The target is the ATP-dependent Clp protease adapter protein ClpS from Cyanophyceae.

Target sequence: MAVDTIKSRSTSTVRKPAPRYRVLLHNDDFNSMEYVVESLMKVVPSLSMPQAVNVMMQAHVSEVGVVIVCAQEHAEFYCEGLKGKGLTSSIEPEE

Starting nanobody, numbered sequentially along the chain: QLQLQESGPGLVKPSETLSLTCTVSGGSISTEWYLWSWIRQPPGKGLEWIGHITYSGYTFYNPSLKNRVTISVDTSKNQFSLKLSSVTAADTAVYYCARLDLRSGEYTSRGQGTLVTVSS

The two are predicted to dock like this:
Amino acid sequence: MAVDTIKSRSTSTVRKPAPRYRVLLHNDDFNSMEYVVESLMKVVPSLSMPQAVNVMMQAHVSEVGVVIVCAQEHAEFYCEGLKGKGLTSSIEPEE
Amino acid sequence: QLQLQESGPGLVKPSETLSLTCTVSGGSISTEWYLWSWIRQPPGKGLEWIGHITYSGYTFYNPSLKNRVTISVDTSKNQFSLKLSSVTAADTAVYYCARLDLRSGEYTSRGQGTLVTVSS
């Protein structure tokens, strides 16, 4: 007979959240600061202007800024949108 | 017309904290599309940026100074400030406060500058 190899699983009624991904913006010495900020707000409309400035400046000063953390499908969509604006973007799992 | 004016001590002892305030007049510090900046020029050298702050409080520091710099903003006083800790003679410079216009990528307003000397 088969040996029990499976540890117990949670039976909680709490739903497990979907995995989340960071959308990253990488430093870009070719596009103007204004273009980067405007592109961020157009591609990710939930970003306020101060948030977009923060992301752009993080990338400018520290090589990478976190645009948004969201579900993978949205992260892929945003990343491709940013690339379509001529920016350098990638995604990574939050955990 | 927007004006920026630096204030603070002109002489600071080594290992102490350099502290400056910039007062903005003729316009509001609480304005989008601008960063409020500290820059400096050591004797005989070019300009070196120190850091920027948004009116909402986001800060961005020169990596070479990052662990020693604090920039803050007080929108109710229309002011922003610089603290640079653990100073040495290398921190002797003319310090300027300035406004960086994100639309142009240029400093569009700058104070007259204040000399800060680090000396025993």
């Amino acid at each position: 007979m088969a040996v029990d190899t499976i540890k117990s699983r949670s039976t909680s009624t709490v739903r497990k959240p979907a995995p989340r991904y960071r959308v990253l913006l990488h430093n870009d010495d070719f596009n103007s600061m204004e273009y980067v900020v405007e592109s961020l707000m157009k591609v990710v409309p939930s970003l306020s202007m101060p948030q977009a400035v923060n992301v752009m400046m993080q990338a400018h000063v520290s090589e990478v800024g976190v645009v948004i953390v969201c579900a993978q499908e949205h992260a892929e969509f945003y990343c491709e949108g940013l690339k379509g604006k001529g920016l350098t973007s990638s995604i990574e799992p939050e955990e | 017309q927007l004006q920026l004016q630096e204030s603070g001590p002109g002489l600071v002892k080594p290992s102490e904290t350099l502290s400056l305030t910039c007062t903005v007049s003729g316009g509001s510090i609480s304005t989008e599309w601008y960063l409020w900046s500290w820059i400096r020029q050591p004797p005989g050298k070019g300009l070196e940026w120190i850091g920027h702050i948004t009116y909402s409080g986001y800060t961005f520091y020169n990596p070479s100074l990052k662990n020693r710099v604090t920039i803050s903003v007080d929108t109710s006083k229309n002011q922003f400030s610089l603290k640079l800790s653990s100073v040495t003679a290398a921190d002797t410079a003319v310090y300027y406060c300035a406004r960086l216009d994100l639309r142009s990528g240029e400093y569009t307003s700058r104070g007259q500058g204040t000399l800060v000397t680090v000396s025993s």

All structures and effects described here are predictions, and none rests on a measurement.

The first design replaces L with W at position 35, in CDR1, and is predicted to bind worse than the starting sequence. The binder's L35 rests against target M57. The much larger tryptophan may not fit there, although the variant cannot be placed reliably on the target.

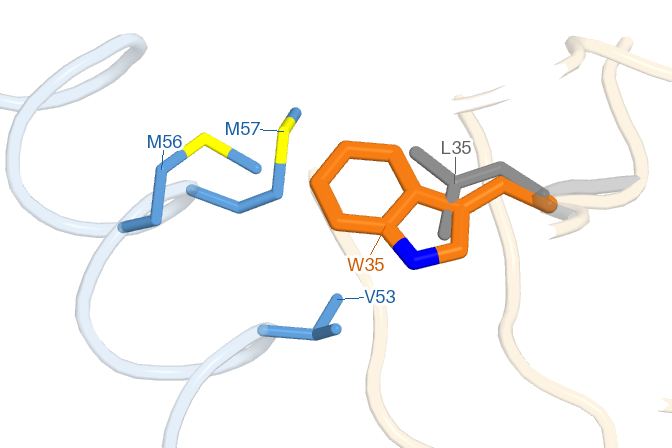
L to W at position 35, overlaid on the parent's pose, with the old side chain gray, the new one orange and target V53, M56 and M57 blue. Only one of the repeated predictions is pictured each time, with dashes for its possible hydrogen bonds; some don't hold up in repeat predictions, and the text doesn't count them.

Combining W to N at position 33, F to L at position 60 and L to I at position 102 scores far below the parent sequence. In the parent, W33 lies against target E34, V37, E38 and M49, F60 against target N54 and M57, and L102 against target M33 and V53. The new contacts are uncertain. Losing aromatic surface is a plausible cause, but no single replacement can be blamed.

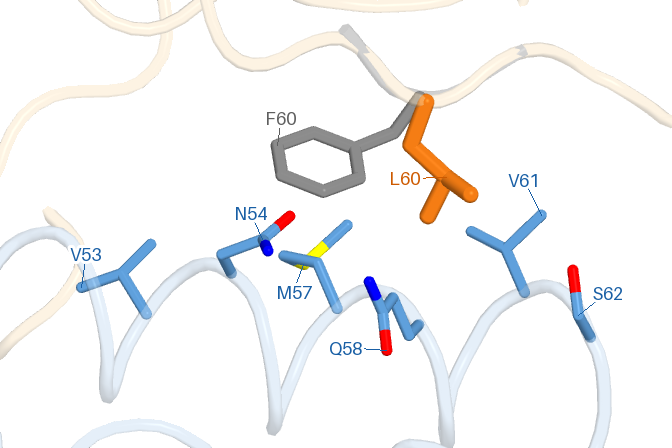
F to L at position 60, overlaid on the parent's pose near target N54, M57 and Q58.

With E to K at position 32, F to I at position 60 and R to K at position 103, computed binding goes down. Together these alter the side chain touching target M49, remove the ring beside target N54 and M57, and swap the salt-bridge partner of target E34. No dependable pose emerges to show which matters.

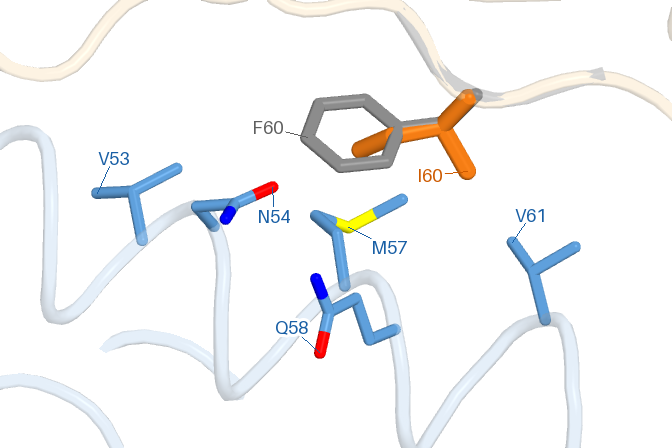
F to I at position 60, overlaid on the parent's pose near target N54 and M57.

On its own, L to K at position 102, in CDR3, is predicted to diminish binding sharply. The leucine meets target M33 and V53, both nonpolar. The lysine's placement is unresolved, but burying a charge against such residues would probably be costly.

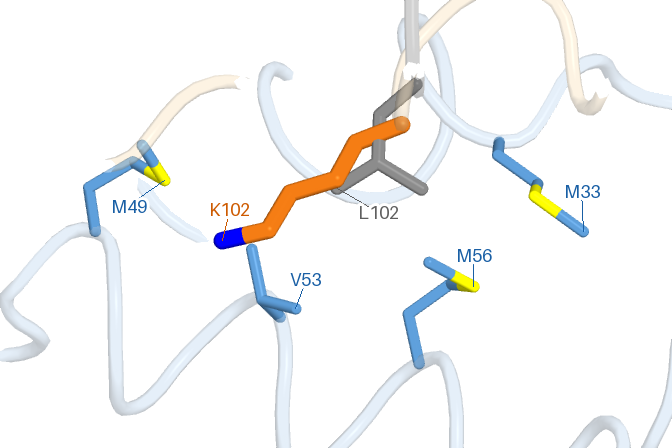
L to K at position 102, overlaid on the parent's pose near target M33 and V53.

The next design carries W to I at position 33, Y to V at position 61 and L to H at position 102, and the predicted effect is strongly negative. The binder's Y61 only grazes target V61, whereas its W33 and L102 sit firmly in the interface. That makes those two the likelier causes, though the design yields no trustworthy complex and does not separate the replacements.

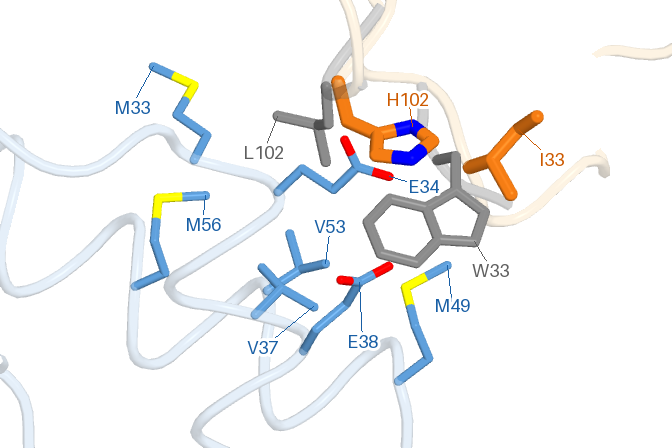
L to H at position 102 and W to I at position 33, overlaid on the parent's pose near target M33, V37, M49 and V53.

Changing T to S at position 31, in CDR1, scores below the parent sequence. The threonine has no lasting contact with the target and the serine variant has no clear pose, so contacts do not explain the loss.

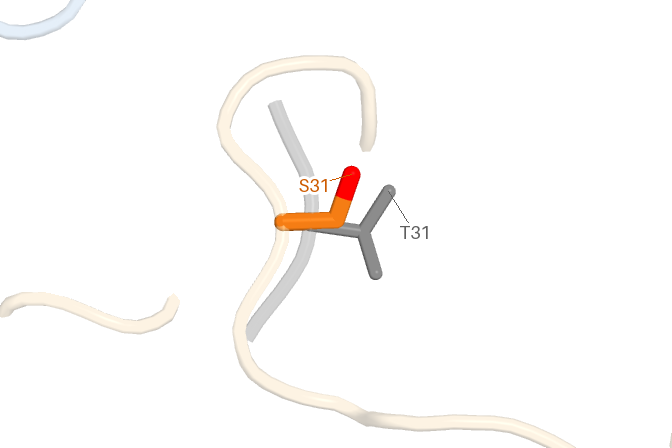
T to S at position 31, overlaid on the parent's pose, with no target residue near enough to draw.

For R to N at position 103, in CDR3, the predicted effect is negative. The arginine leans on target E34 and forms a salt bridge with it. A short, neutral asparagine cannot supply that charge pairing, which may matter in this parent, though its own contacts remain unknown.

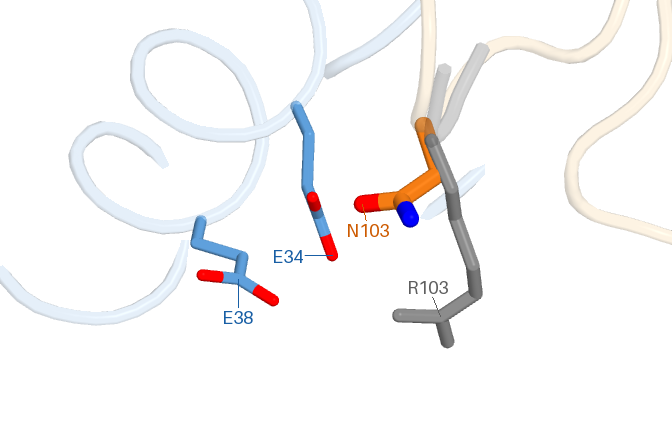
R to N at position 103, overlaid on the parent's pose near target E34 and E38.

A design with Y to I at position 58, in CDR2, is predicted to bind worse. The tyrosine lies along target P50 and N54. Isoleucine cannot be positioned with confidence, but a branched, wholly nonpolar side chain may be a poor neighbour for the amide of N54.

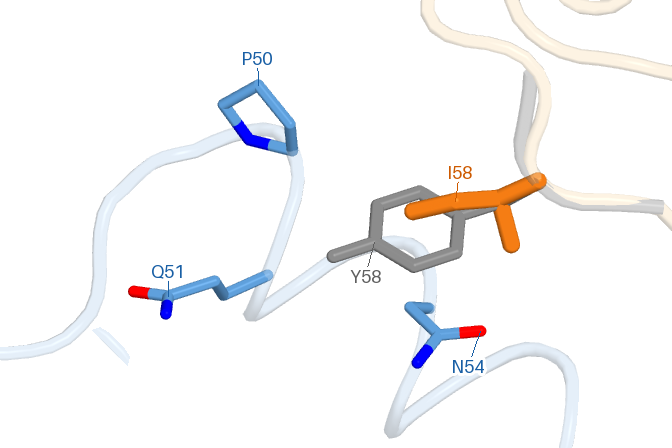
Y to I at position 58, overlaid on the parent's pose near target P50, Q51 and N54.

Computed binding goes down with W to M at position 33. This CDR1 tryptophan spans target E34, V37, E38 and M49. Methionine is also hydrophobic, so the broad, rigid ring seems to matter in itself, although the variant's binding geometry is uncertain.

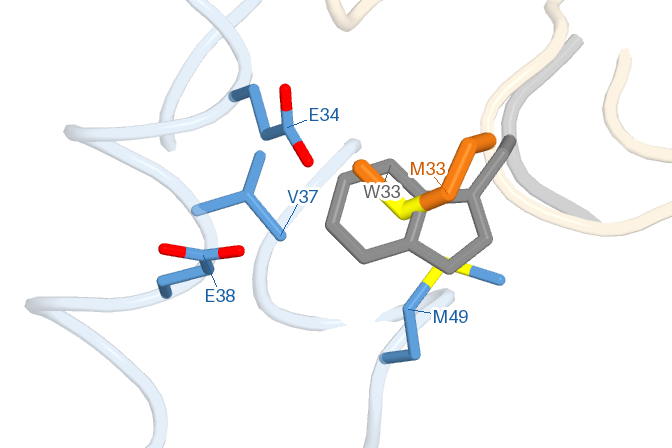
W to M at position 33, with target E34, V37, E38 and M49.

Replacing L with F at position 100, in CDR3, is predicted to boost binding. The leucine makes no consistent contact, while the phenylalanine reaches target M33, whose sulfur-containing side chain is a good partner for an aromatic ring. Elsewhere, binder S56 now meets target P50 and binder Y58 meets target Q51, so a small resettling of the interface may also contribute. This design becomes the parent sequence.

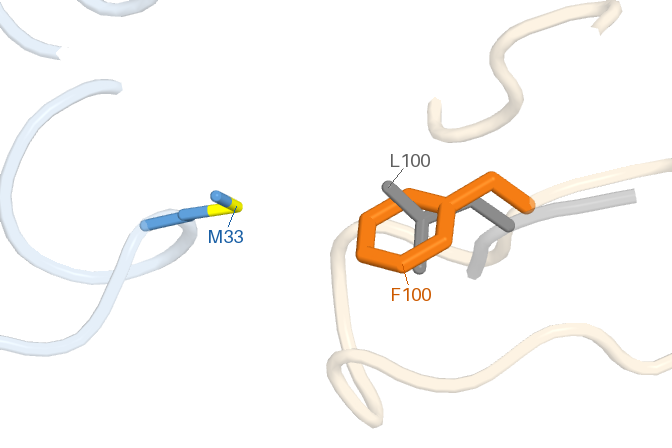
L to F at position 100, with target M33.

Against this new parent, F to N at position 60, in CDR2, is predicted to bind far worse. Here the phenylalanine covers target N54, M57 and Q58 along a helix. The variant has no reliable pose, and a small polar amide presumably cannot replace that coverage.

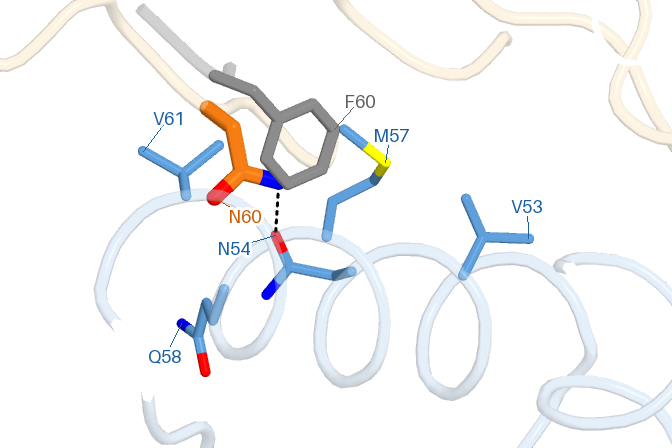
F to N at position 60, with target N54, M57 and Q58.

A design combining E to D at position 32, S to V at position 56 and Y to D at position 58 scores above the parent sequence. D32 keeps the contact with target M49, and V56 the one with target P50. D58 stays against target N54 but gives up P50 and Q51, and binder P63 loses its contact with target V61. Valine may suit the nonpolar proline ring better than serine, and aspartate may suit the polar N54, but their contributions cannot be separated. All three replacements pass into the parent sequence.

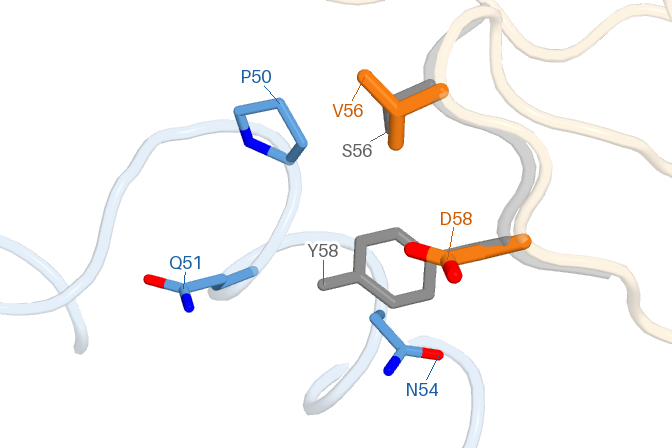
Y to D at position 58 and S to V at position 56, with target P50, Q51 and N54.

With D to T at position 32, D to L at position 58 and F to S at position 60, computed binding goes down steeply. The parent's residues touch target M49, N54 and M57, and where their successors sit is unclear. The result fits the earlier cost of losing the F60 ring, though the other replacements may add to it.

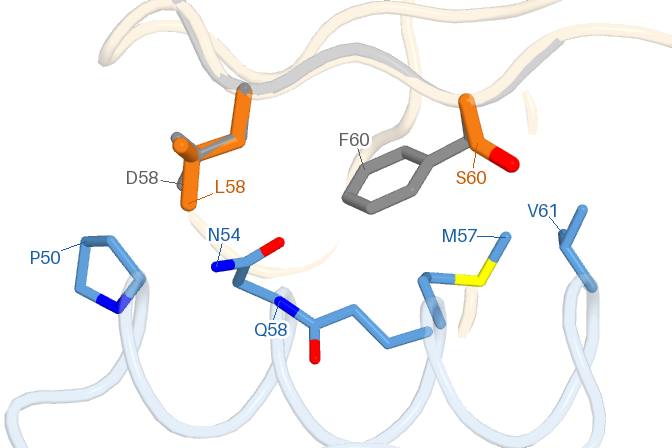
F to S at position 60 and D to L at position 58, overlaid on the parent's pose near target P50, N54 and M57.

The replacement of L with T at position 35 scores far below the parent sequence. Threonine is shorter and more polar, and may fail to cover target M57 as leucine does, though no firm pose confirms this. Since tryptophan also fares worse, the site appears to favor a medium-sized hydrophobic side chain.

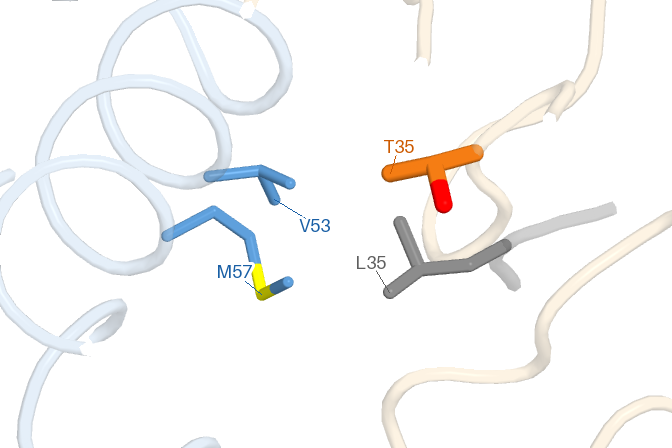
L to T at position 35, with target V53 and M57.

Making T to I at position 54, D to N at position 58 and R to T at position 103 leaves computed binding about the same. Binder T54 only brushes target V53, whereas I54 rests on target P50. N58 adds a hydrogen bond to target N54, and T103 still touches target E34. In this parent R103 already lacks its salt bridge, which may make it easier to replace, or gains and losses may cancel. The parent sequence is kept.

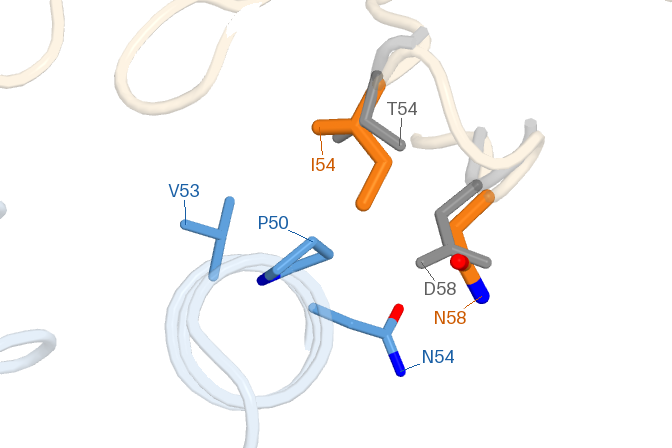
D to N at position 58 and T to I at position 54, with target P50, V53 and N54.

Taken alone, D to N at position 58 scores about level with the parent sequence and is not carried forward. Both side chains sit against target N54, this time without the hydrogen bond. The negative charge therefore seems unnecessary here.

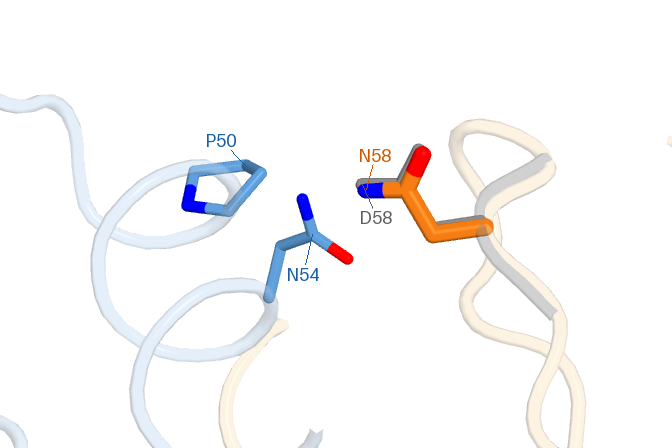
D to N at position 58, with target P50 and N54.

The combination of F to N at position 60, Y to I at position 61 and F to W at position 100 is predicted to diminish binding greatly. In the parent, F60 covers target N54 and M57, Y61 skims target V61, and F100 meets target M33. The new arrangement is unresolved. Because asparagine at position 60 is very costly alone in an earlier parent, this design says little about the other two replacements.

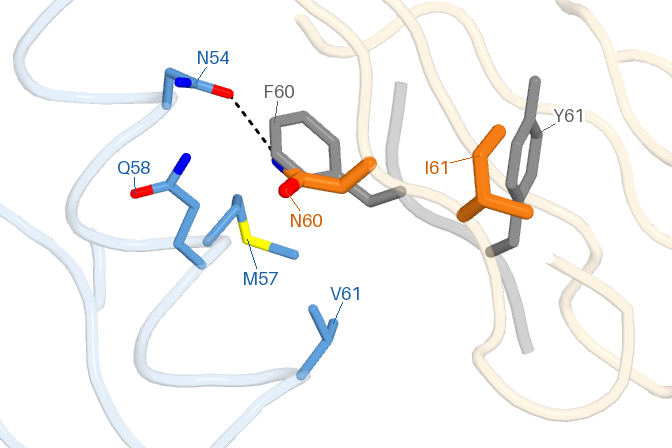
F to N at position 60 and Y to I at position 61, with target N54, M57, Q58 and V61.

Changing E to R at position 106, in CDR3, has a strongly negative predicted effect. Neither side chain keeps a contact with the target, so the contacts offer no explanation. The charge reversal might act indirectly, through the shape of the loop.

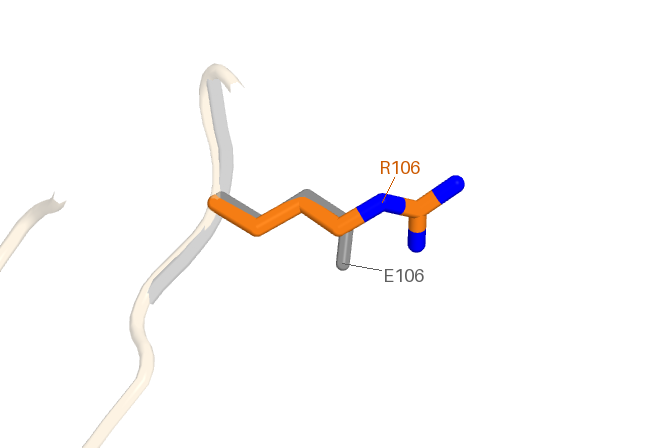
E to R at position 106, with no target residue near enough to draw.

The best design overall carries E to D at position 32, S to V at position 56, Y to D at position 58 and L to F at position 100. It is predicted to bind far better than the starting sequence, and its interface is modelled with moderate confidence.

Final sequence: QLQLQESGPGLVKPSETLSLTCTVSGGSISTDWYLWSWIRQPPGKGLEWIGHITYVGDTFYNPSLKNRVTISVDTSKNQFSLKLSSVTAADTAVYYCARFDLRSGEYTSRGQGTLVTVSS

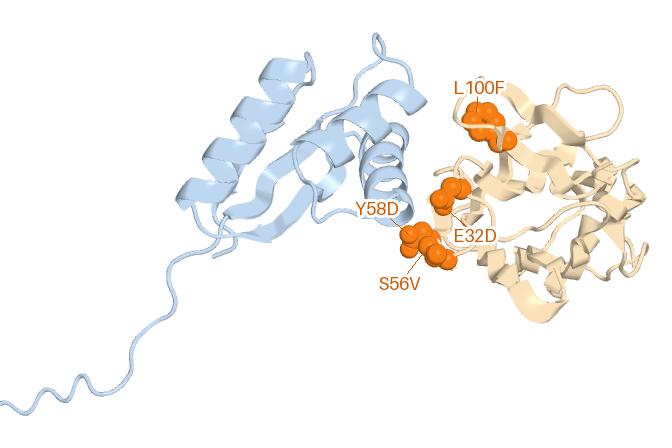
The whole final complex, with the target pale blue, the binder pale orange and the side chains that differ from the start as orange spheres.

For this largely helical face of ClpS, the predictions favor a binder that covers the methionines and their neighbours with well-fitted hydrophobic side chains. That means a broad aromatic W33 over target E34, V37, E38 and M49, an aromatic F60 over target N54 and M57, and F100 reaching target M33. Medium-sized aliphatic residues complete the core, with L35 against target M57 and L102 against target M33 and V53. Binder W49 and Y55 also touch the target, at V61 and P50 respectively, but are untested.

Around that core, the predictions favor D32 by target M49, V56 by target P50 and D58 by target N54 as a set, with asparagine serving about equally at position 58. Arginine at position 103 is a reasonable partner for target E34, though threonine is tolerated in one combination. They disfavor shrinking the aromatic residues at binder positions 33 and 60, placing lysine at 102 or isoleucine at 58, and making 35 much bulkier or smaller and more polar. They also favor keeping the binder's T31 and E106, even though neither has a steady contact with the target.